# Reading a minibinder's interface with an Omp19 domain protein

The starting design is a helical minibinder of 88 residues, modelled against the edges of the strands and the neighbouring loops of its target, an alkaline proteinase inhibitor/outer membrane lipoprotein Omp19 domain-containing protein from Moraxellaceae. All structures and outcomes here are computed predictions, and real binding may differ.

Target sequence: MWKQVAALASGLLMSSIVTAADPKIESSKASLYVGKWVMACGTLAEINHLPNRHYMNFDKKYPNQSLTALVWNKDYRWFENRYGKIDNYVGYRFCVSGAIAATQNRLQINVTNPQFIRLMAD

Starting binder: QITFQEFLDMSLKDLLELFKRVVPSGNRERMKTLFRMLNNSEDEEESEAIGRQMYELLQSAGGYSSYGEESSEDFDEFWEEFEESEDQ

Folding the sequences together gives this model.
């Protein structure tokens, strides 16, 4: 007689099949993820406005920030359309998604679309 | 005279307003070109190079203002055009 076999035991690997989500990390740990696409979350400590670009510094102010989100001025308008004047949200928790690059003296994510920056409610 | 750090801290509006006061008429088209290039740049090194050229041009002006009403007229027109596009 053909038997049911222990083949059922092989089906226990189901939990490891779905891993599509980007790693969610604390922005203070960004140095461990250089070159990786992540969702980094932390406190927005300041926004430094240069003529054509904006640096959103996480956790601490320049030069001690753990991570910087760079937003070019043309894209910053879309972001402010979404949130209003974003300087009002300094001190709030944000998540930024993107690839972490090591630039001279800082870790950086370049953000071109406001959907990749999220204010965490509360 | 402003420092380079003070220049970097200025908004595009503040820079344009400064240029209206201090850029000699002979350099206005170049300054407008640099302003457009900076506004459209998406590269940090390029942006710094453009900003440095603008700062050097500003420093070479030495606080000089052009004679008469011509000194600000073409920047006033440029500013109005820029303001309309920025509100879009």
């Amino acid at each position: 007689m053909w038997k049911q076999v222990a083949a059922l035991a092989s089906g226990l690997l189901m939990s490891s099949i779905v891993t599509a989500a980007d790693p969610k990390i604390e922005s203070s740990k960004a140095s461990l993820y250089v070159g990786k696409w992540v969702m980094a979350c932390g406190t927005l400590a300041e926004i430094n406005h240069l003529p054509n670009r904006h640096y959103m510094n996480f956790d601490k102010k320049y030069p001690n920030q753990s991570l910087t989100a760079l937003v070019w001025n043309k894209d910053y308008r879309w972001f402010e359309n979404r949130y209003g004047k974003i300087d009002n949200y300094v001190g709030y928790r944000f998540c930024v998604s993107g690839a972490i690059a090591a630039t001279q003296n800082r870790l950086q994510i370049n953000v071109t679309n406001p959907q990749f920056i999220r204010l965490m409610a509360d | 005279q402003i420092t380079f750090q003070e220049f970097l801290d200025m908004s595009l509006k503040d820079l344009l307003e400064l240029f209206k006061r201090v850029v000699p008429s002979g350099n206005r088209e170049r300054m407008k070109t640099l302003f457009r290039m900076l506004n459209n740049s998406e590269d940090e090194e390029e942006s710094e190079a453009i900003g440095r050229q603008m700062y050097e041009l500003l420093q070479s002006a030495g606080g000089y203002s052009s004679y008469g009403e011509e000194s600000s007229e073409d920047f006033d027109e440029f500013w109005e055009e820029f303001e309309e596009s920025e509100d879009q």

The binder's Leu12 and Leu15 rest on target Pro51, while its Leu38 and Ser47 hydrogen-bond to target Asn52. Binder Glu42 and Glu44 lie against target Trp72 and form salt bridges with target Lys74 and Arg106, respectively.

Every mutation is in the binder. Each variant is built on and compared with the reference, the best design so far.

## L12I, E44K, E86Q

Q: How do L12I, E44K and E86Q affect the starting design?

A: They are expected to hurt greatly, leaving no reliable binding pose. Binder Glu44 pairs with target Arg106 and hydrogen-bonds to target Tyr55 and Gln108, so lysine may bring repulsion where there was attraction. The other mutations alter contacts with target Pro51 and Arg77 and could share the blame.

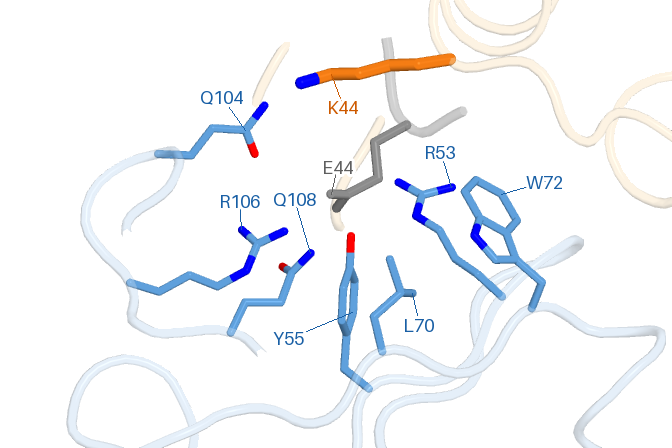
E44K near target Tyr55, Trp72, Arg106 and Gln108, with the old side chain gray, the new one orange and target residues blue. These views use one predicted model apiece and draw its polar contacts as dashes; some don't hold up in repeat predictions, and the text doesn't count them.

## L12H, E42M, E48A

Q: What follows from L12H, E42M and E48A?

A: A large loss is predicted, with no dependable placement of the binder. Histidine puts a polar ring where leucine met target Pro51, and methionine cannot keep the salt bridge to target Lys74. Binder Glu48 only grazes target Arg53.

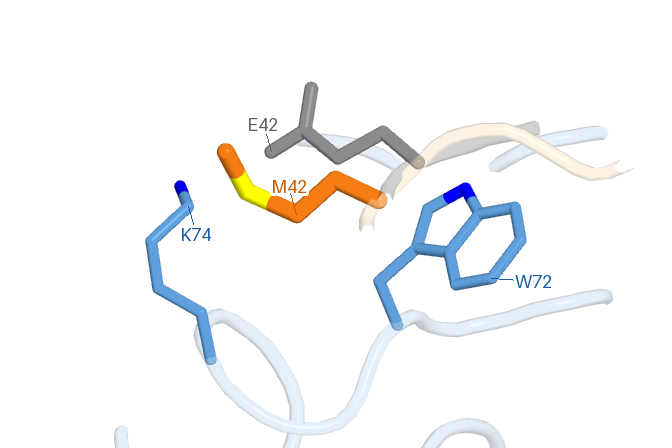
E42M beside target Trp72 and Lys74.

## L8A, L12V, E86V

Q: What happens with L8A, L12V and E86V?

A: This set is expected to hurt badly, and the pose becomes uncertain. Both leucines shrink near target Pro51, perhaps thinning the nonpolar cover there, while valine replaces the glutamate lying against target Arg77.

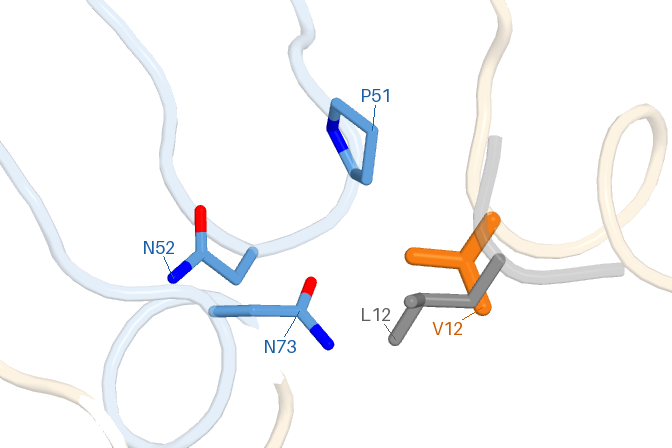
L12V with target Pro51, Asn52 and Asn73.

## L8A, L12V, E42D

Q: And if L8A and L12V come with E42D?

A: The expected harm is again large, with no settled pose. Aspartate keeps the charge at binder position 42 but has less reach toward target Lys74. The shared pair of shortened leucines is a suspect, though neither is tested alone.

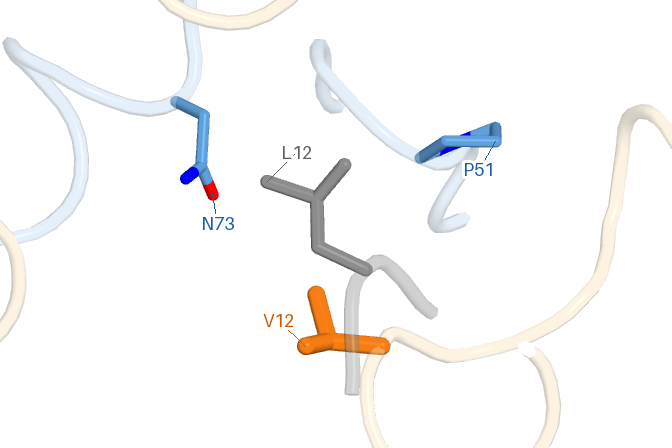
L12V near target Pro51 and Asn73, with the variant laid onto the earlier pose.

## L38I, D43L, E44R

Q: How does the binder fare with L38I, D43L and E44R?

A: Far worse, according to the model, which cannot place it reliably. Arginine reverses the charge facing target Arg106, as lysine did. Isoleucine also reshapes the side chain against target Asn52, and D43L removes an acid at the fringe of target Trp72.

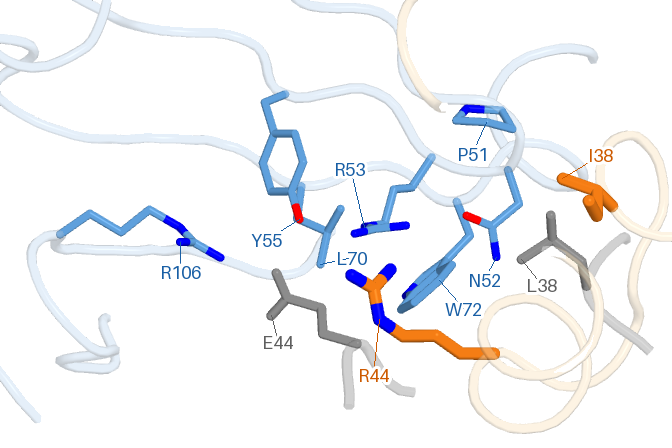
E44R and L38I near target Asn52, Trp72 and Arg106, with the variant laid onto the earlier pose.

## L15A, S47F, E86H

Q: What do L15A, S47F and E86H do?

A: Together they are expected to hurt severely, and no convincing pose emerges. Phenylalanine is bulky and lacks the hydroxyl that serine can offer target Asn52. Alanine has less surface for target Pro51, and histidine removes an acid beside target Arg77.

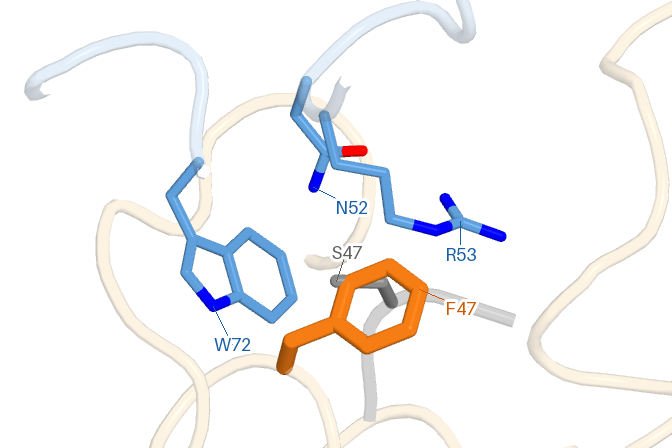
S47F with target Asn52, Arg53 and Trp72.

## L8A, G26E, E42D

Q: Where do L8A, G26E and E42D lead?

A: They lead to a steep predicted decline and an unresolved pose. Binder Leu8 only brushes the target, Gly26 has no lasting contact, and position 42 stays acidic. The contacts do not explain so large an effect.

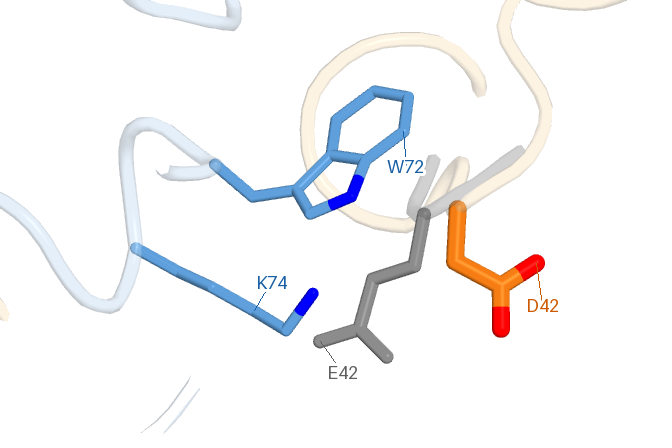
E42D beside target Trp72 and Lys74.

## E42P, D43N, E44R

Q: What comes of changing one loop with E42P, D43N and E44R?

A: Expect it to hurt greatly, as the model finds no trustworthy pose. The binder loop loses its run of acids near target Lys74 and Arg106, and proline restricts its backbone. Either could unsettle its fit against target Trp72.

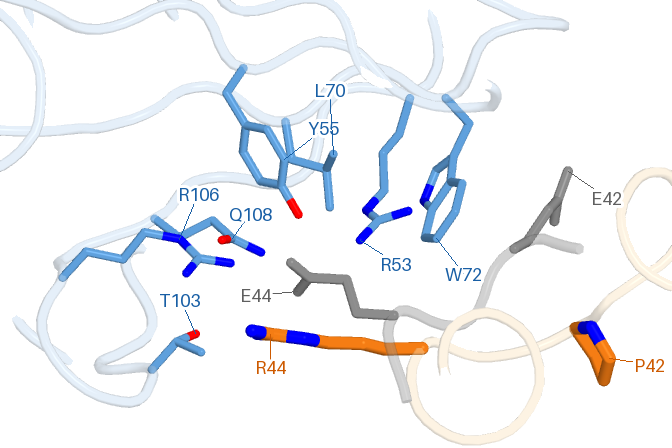
E44R and E42P near target Trp72 and Arg106, with the variant laid onto the earlier pose.

## L12V, E29A, N39I

Q: What is the effect of L12V, E29A and N39I?

A: The combination is expected to hurt. Binder Val12 still meets target Pro51, now joined by binder Phe35 and Leu38, and binder Ser41 gains a backbone hydrogen bond to target Asn52. Ile39 only skims that target loop, and Ala29 stays clear. These contacts leave the decline unexplained.

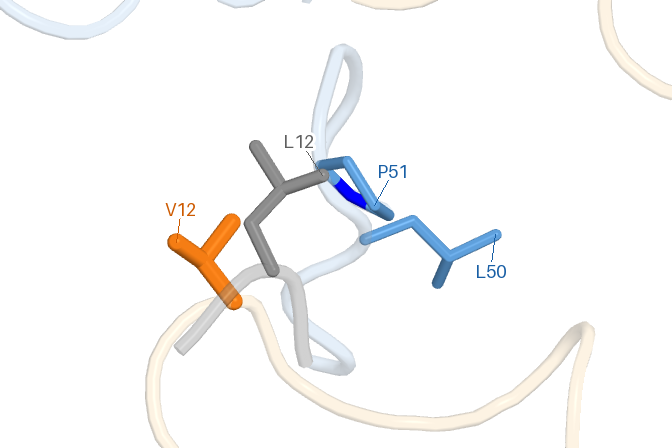
L12V near target Leu50 and Pro51, with the old binder laid onto the new pose.

## L12F, E42K, E86Q

Q: How do L12F, E42K and E86Q compare?

A: Little difference is expected, so the starting design remains the reference. Binder Phe12 keeps the contact with target Pro51 and adds a bond between their backbones. Lys42 stays against target Trp72 and trades target Lys74 for Asp75 as its salt partner, while Gln86 hydrogen-bonds to target Arg77. Having both charges nearby may explain the tolerance at position 42.

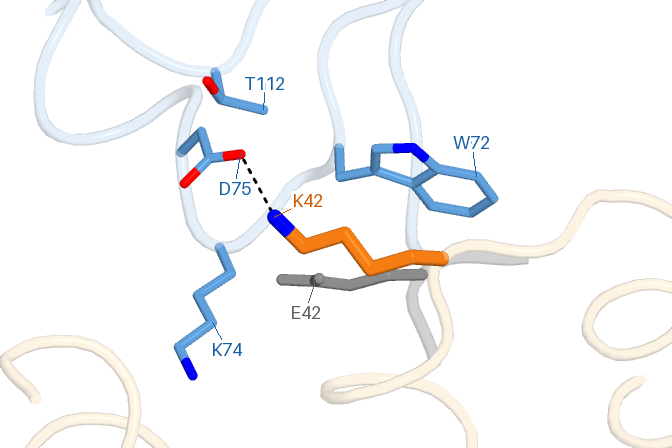
E42K with target Trp72, Lys74 and Asp75.

## L12I, L38H, E48M

Q: What results from L12I, L38H and E48M?

A: Substantial harm is expected, and the binder has no clear pose. Isoleucine changes the shape against target Pro51, histidine replaces the leucine on target Asn52, and methionine removes an acid near target Arg53. Disturbing this loop from several sides may be too much.

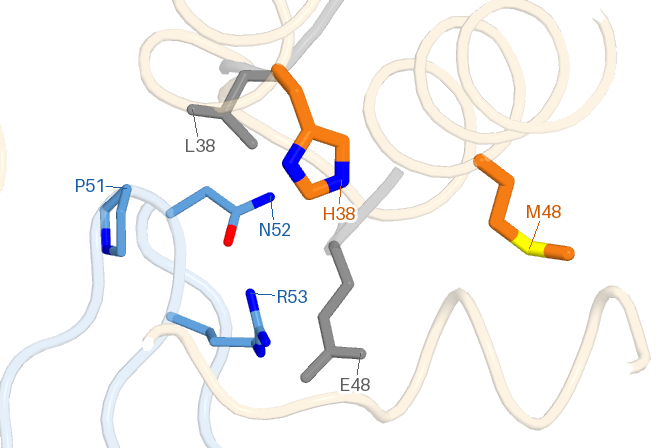
L38H and E48M near target Pro51, Asn52 and Arg53.

## D9Y, L12V, E42D

Q: What happens with D9Y, L12V and E42D?

A: They are expected to help, and this variant becomes the reference. The pose shifts. Where Asp9 hardly reached target His49, Tyr9 lies against target Asn48, Tyr55 and Tyr62, with a hydrogen bond to Asn57 and a backbone one to Asn48. Its ring and hydroxyl suit this aromatic, polar patch.

Binder Val12 adds a backbone bond with target His49, binder Leu38 reaches target Pro51, and binder Ser41 bonds to target Asn52. Asp42 keeps its packing but loses the salt bridge. L12V and E42D fared badly alongside L8A, so Tyr9 is a plausible contributor, though it is not isolated.

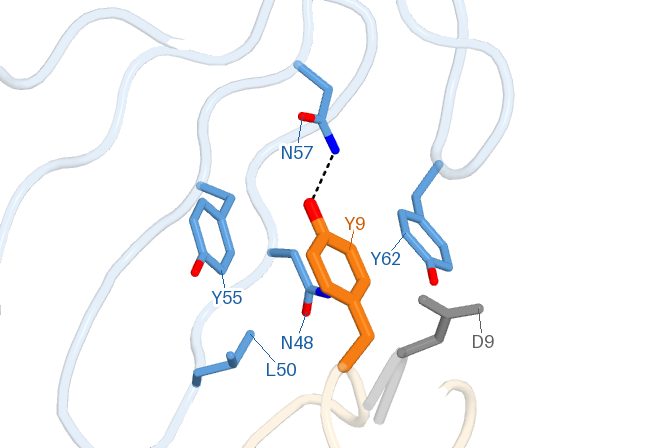
D9Y with target Asn48, Tyr55, Asn57 and Tyr62, with the old binder laid onto the new pose.

## T33A, N39L, G51E

Q: How does the new reference take T33A, N39L and G51E?

A: These are expected to hurt, and none is kept. Binder Leu39 settles on target Pro51, binder Glu51 pairs with target Arg53, and binder Gln5 reaches target Tyr62; Ala33 makes no stable contact. However, Tyr9 loses its bonds to target Asn48 and Asn57, and Val12 its bond to target His49, which may outweigh the gains.

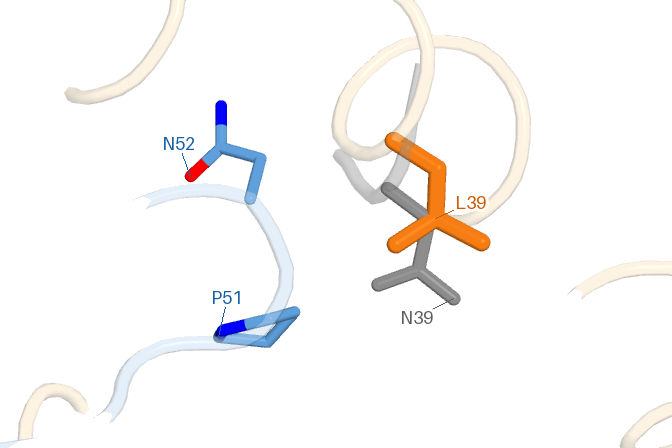
N39L beside target Pro51 and Asn52.

## L8A, F35M, E56D

Q: What do L8A, F35M and E56D bring?

A: An improvement is predicted, and all three enter the reference. Flexible Met35 takes over from phenylalanine against target Pro51, Ala8 remains marginal near target Leu50 and Arg53, and Asp56 stays off the interface. The contacts offer no clear reason for the gain, but L8A is evidently acceptable in this setting.

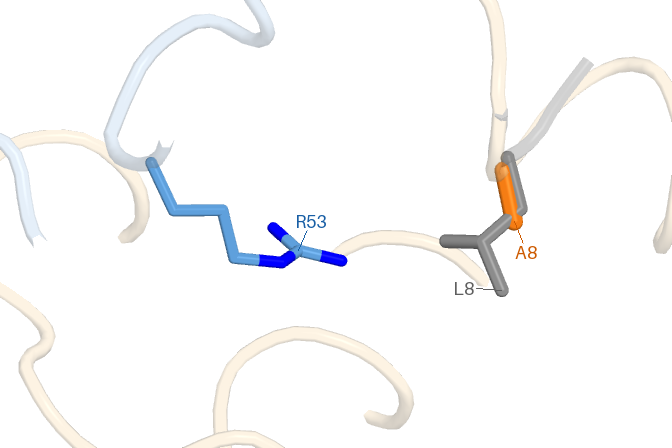
L8A near target Arg53.

## V12T, D42N, D43N

Q: What is predicted for V12T, D42N and D43N?

A: The effect is roughly neutral, and the reference stands. Thr12 keeps the backbone bond with target His49 and swaps packing on target Pro51 for hydrogen bonds to the backbone of target His49 and Leu50. Asn42 lies against target Trp72 and Lys74, and Asn43 stays peripheral, suggesting that neither charge is essential here.

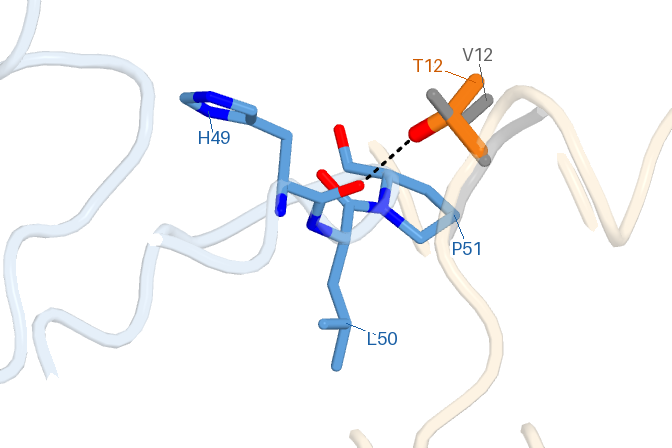
V12T with target His49, Leu50 and Pro51.

## V12Y, E44Q, S47E

Q: How do V12Y, E44Q and S47E play out?

A: They are expected to hurt heavily, leaving the pose in doubt. Glutamine cannot form the salt bridge to target Arg106, and glutamate is much longer than the serine bonded to target Asn52. Tyrosine might crowd target Pro51, although phenylalanine was tolerated there in the earlier setting.

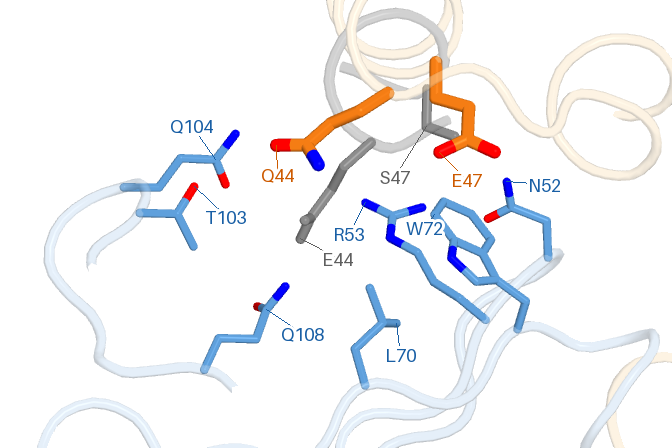
E44Q and S47E near target Asn52, Trp72 and Gln108, with the variant laid onto the earlier pose.

## Q1D, N39Q, G51E

Q: What changes with Q1D, N39Q and G51E?

A: This trio is expected to help and is carried forward. The longer Gln39 reaches target Pro51, and binder Glu51 forms a salt bridge with target Arg53, while Asp1 has no lasting contact. Binder Asp42 regains target Trp72, though Glu44 loses its bond to target Tyr55. The same salt bridge appeared with T33A and N39L; the difference may be that Tyr9 and Val12 now keep their bonds.

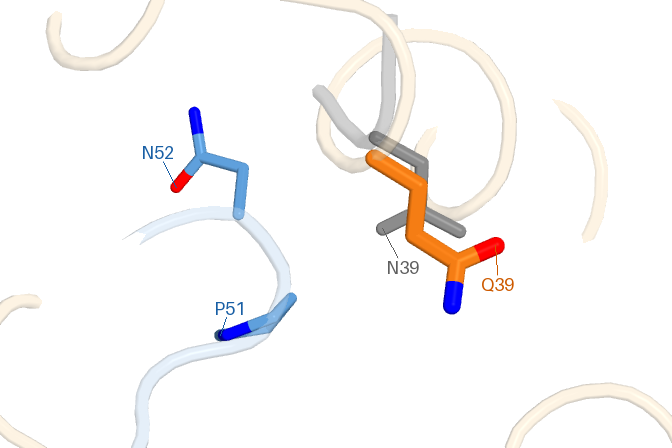
N39Q beside target Pro51 and Asn52.

## L38A, D42E, E86S

Q: What is the outcome of L38A, D42E and E86S?

A: The set is expected to hurt, so the reference is retained. Ala38 keeps its backbone bond to target Asn52 but no longer packs against the loop. Binder Gln39 leaves target Pro51, and Glu42 leaves target Trp72. That lost packing may outweigh new bonds from binder Ser86 to target Arg77 and binder Glu44 to target Tyr55.

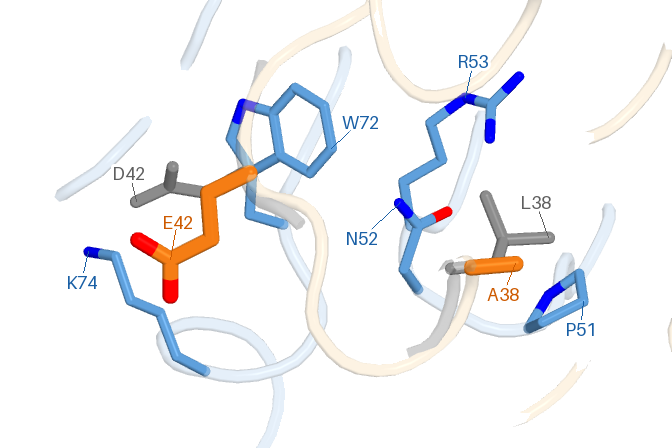
L38A and D42E near target Pro51, Asn52, Trp72 and Lys74.

## The final design

The best design carries Q1D, L8A, D9Y, L12V, F35M, N39Q, E42D, G51E and E56D. It is predicted to be far better than the start, with a confidently modelled interface.

Final binder: DITFQEFAYMSVKDLLELFKRVVPSGNRERMKTLMRMLQNSDDEEESEAIERQMYDLLQSAGGYSSYGEESSEDFDEFWEEFEESEDQ

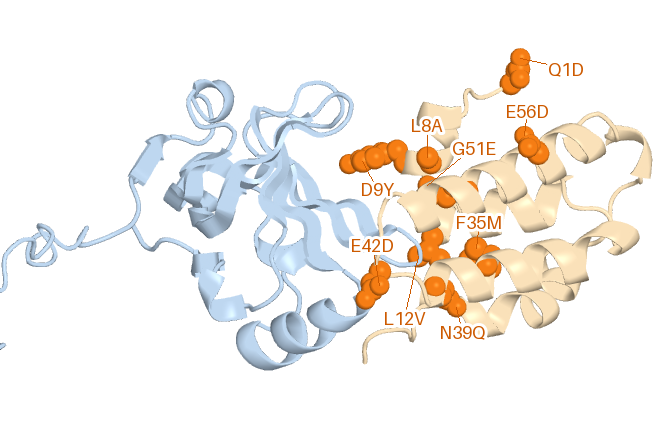
The final complex, with the target pale blue, the binder pale orange and side chains that differ from the start as orange spheres.

## What this target wants

The predictions favor enclosing target Pro51 with mostly nonpolar side chains, here binder Val12, Leu15, Met35, Leu38 and Gln39. Hydrogen bonds secure the same stretch: binder Val12 to target His49, and binder Leu38, Ser41 and Ser47 to target Asn52. They also favor tyrosine at binder position 9, which finally lies against target Tyr55 and Tyr62 and bonds to target Glu46, Asn48 and Asn57.

Acids suit the target's arginines, with binder Glu44 facing Arg106 and binder Glu51 facing Arg53. Binder Glu48 adds a hydrogen bond to target Gln104. Binder position 42, against target Trp72, appears to accept several polar side chains.

The predictions argue against removing the acid at binder position 44, enlarging Ser47, replacing Leu38, or giving up the hydrogen bonds of Tyr9. Because the mutations always come in groups, these cautions are inferences from combinations.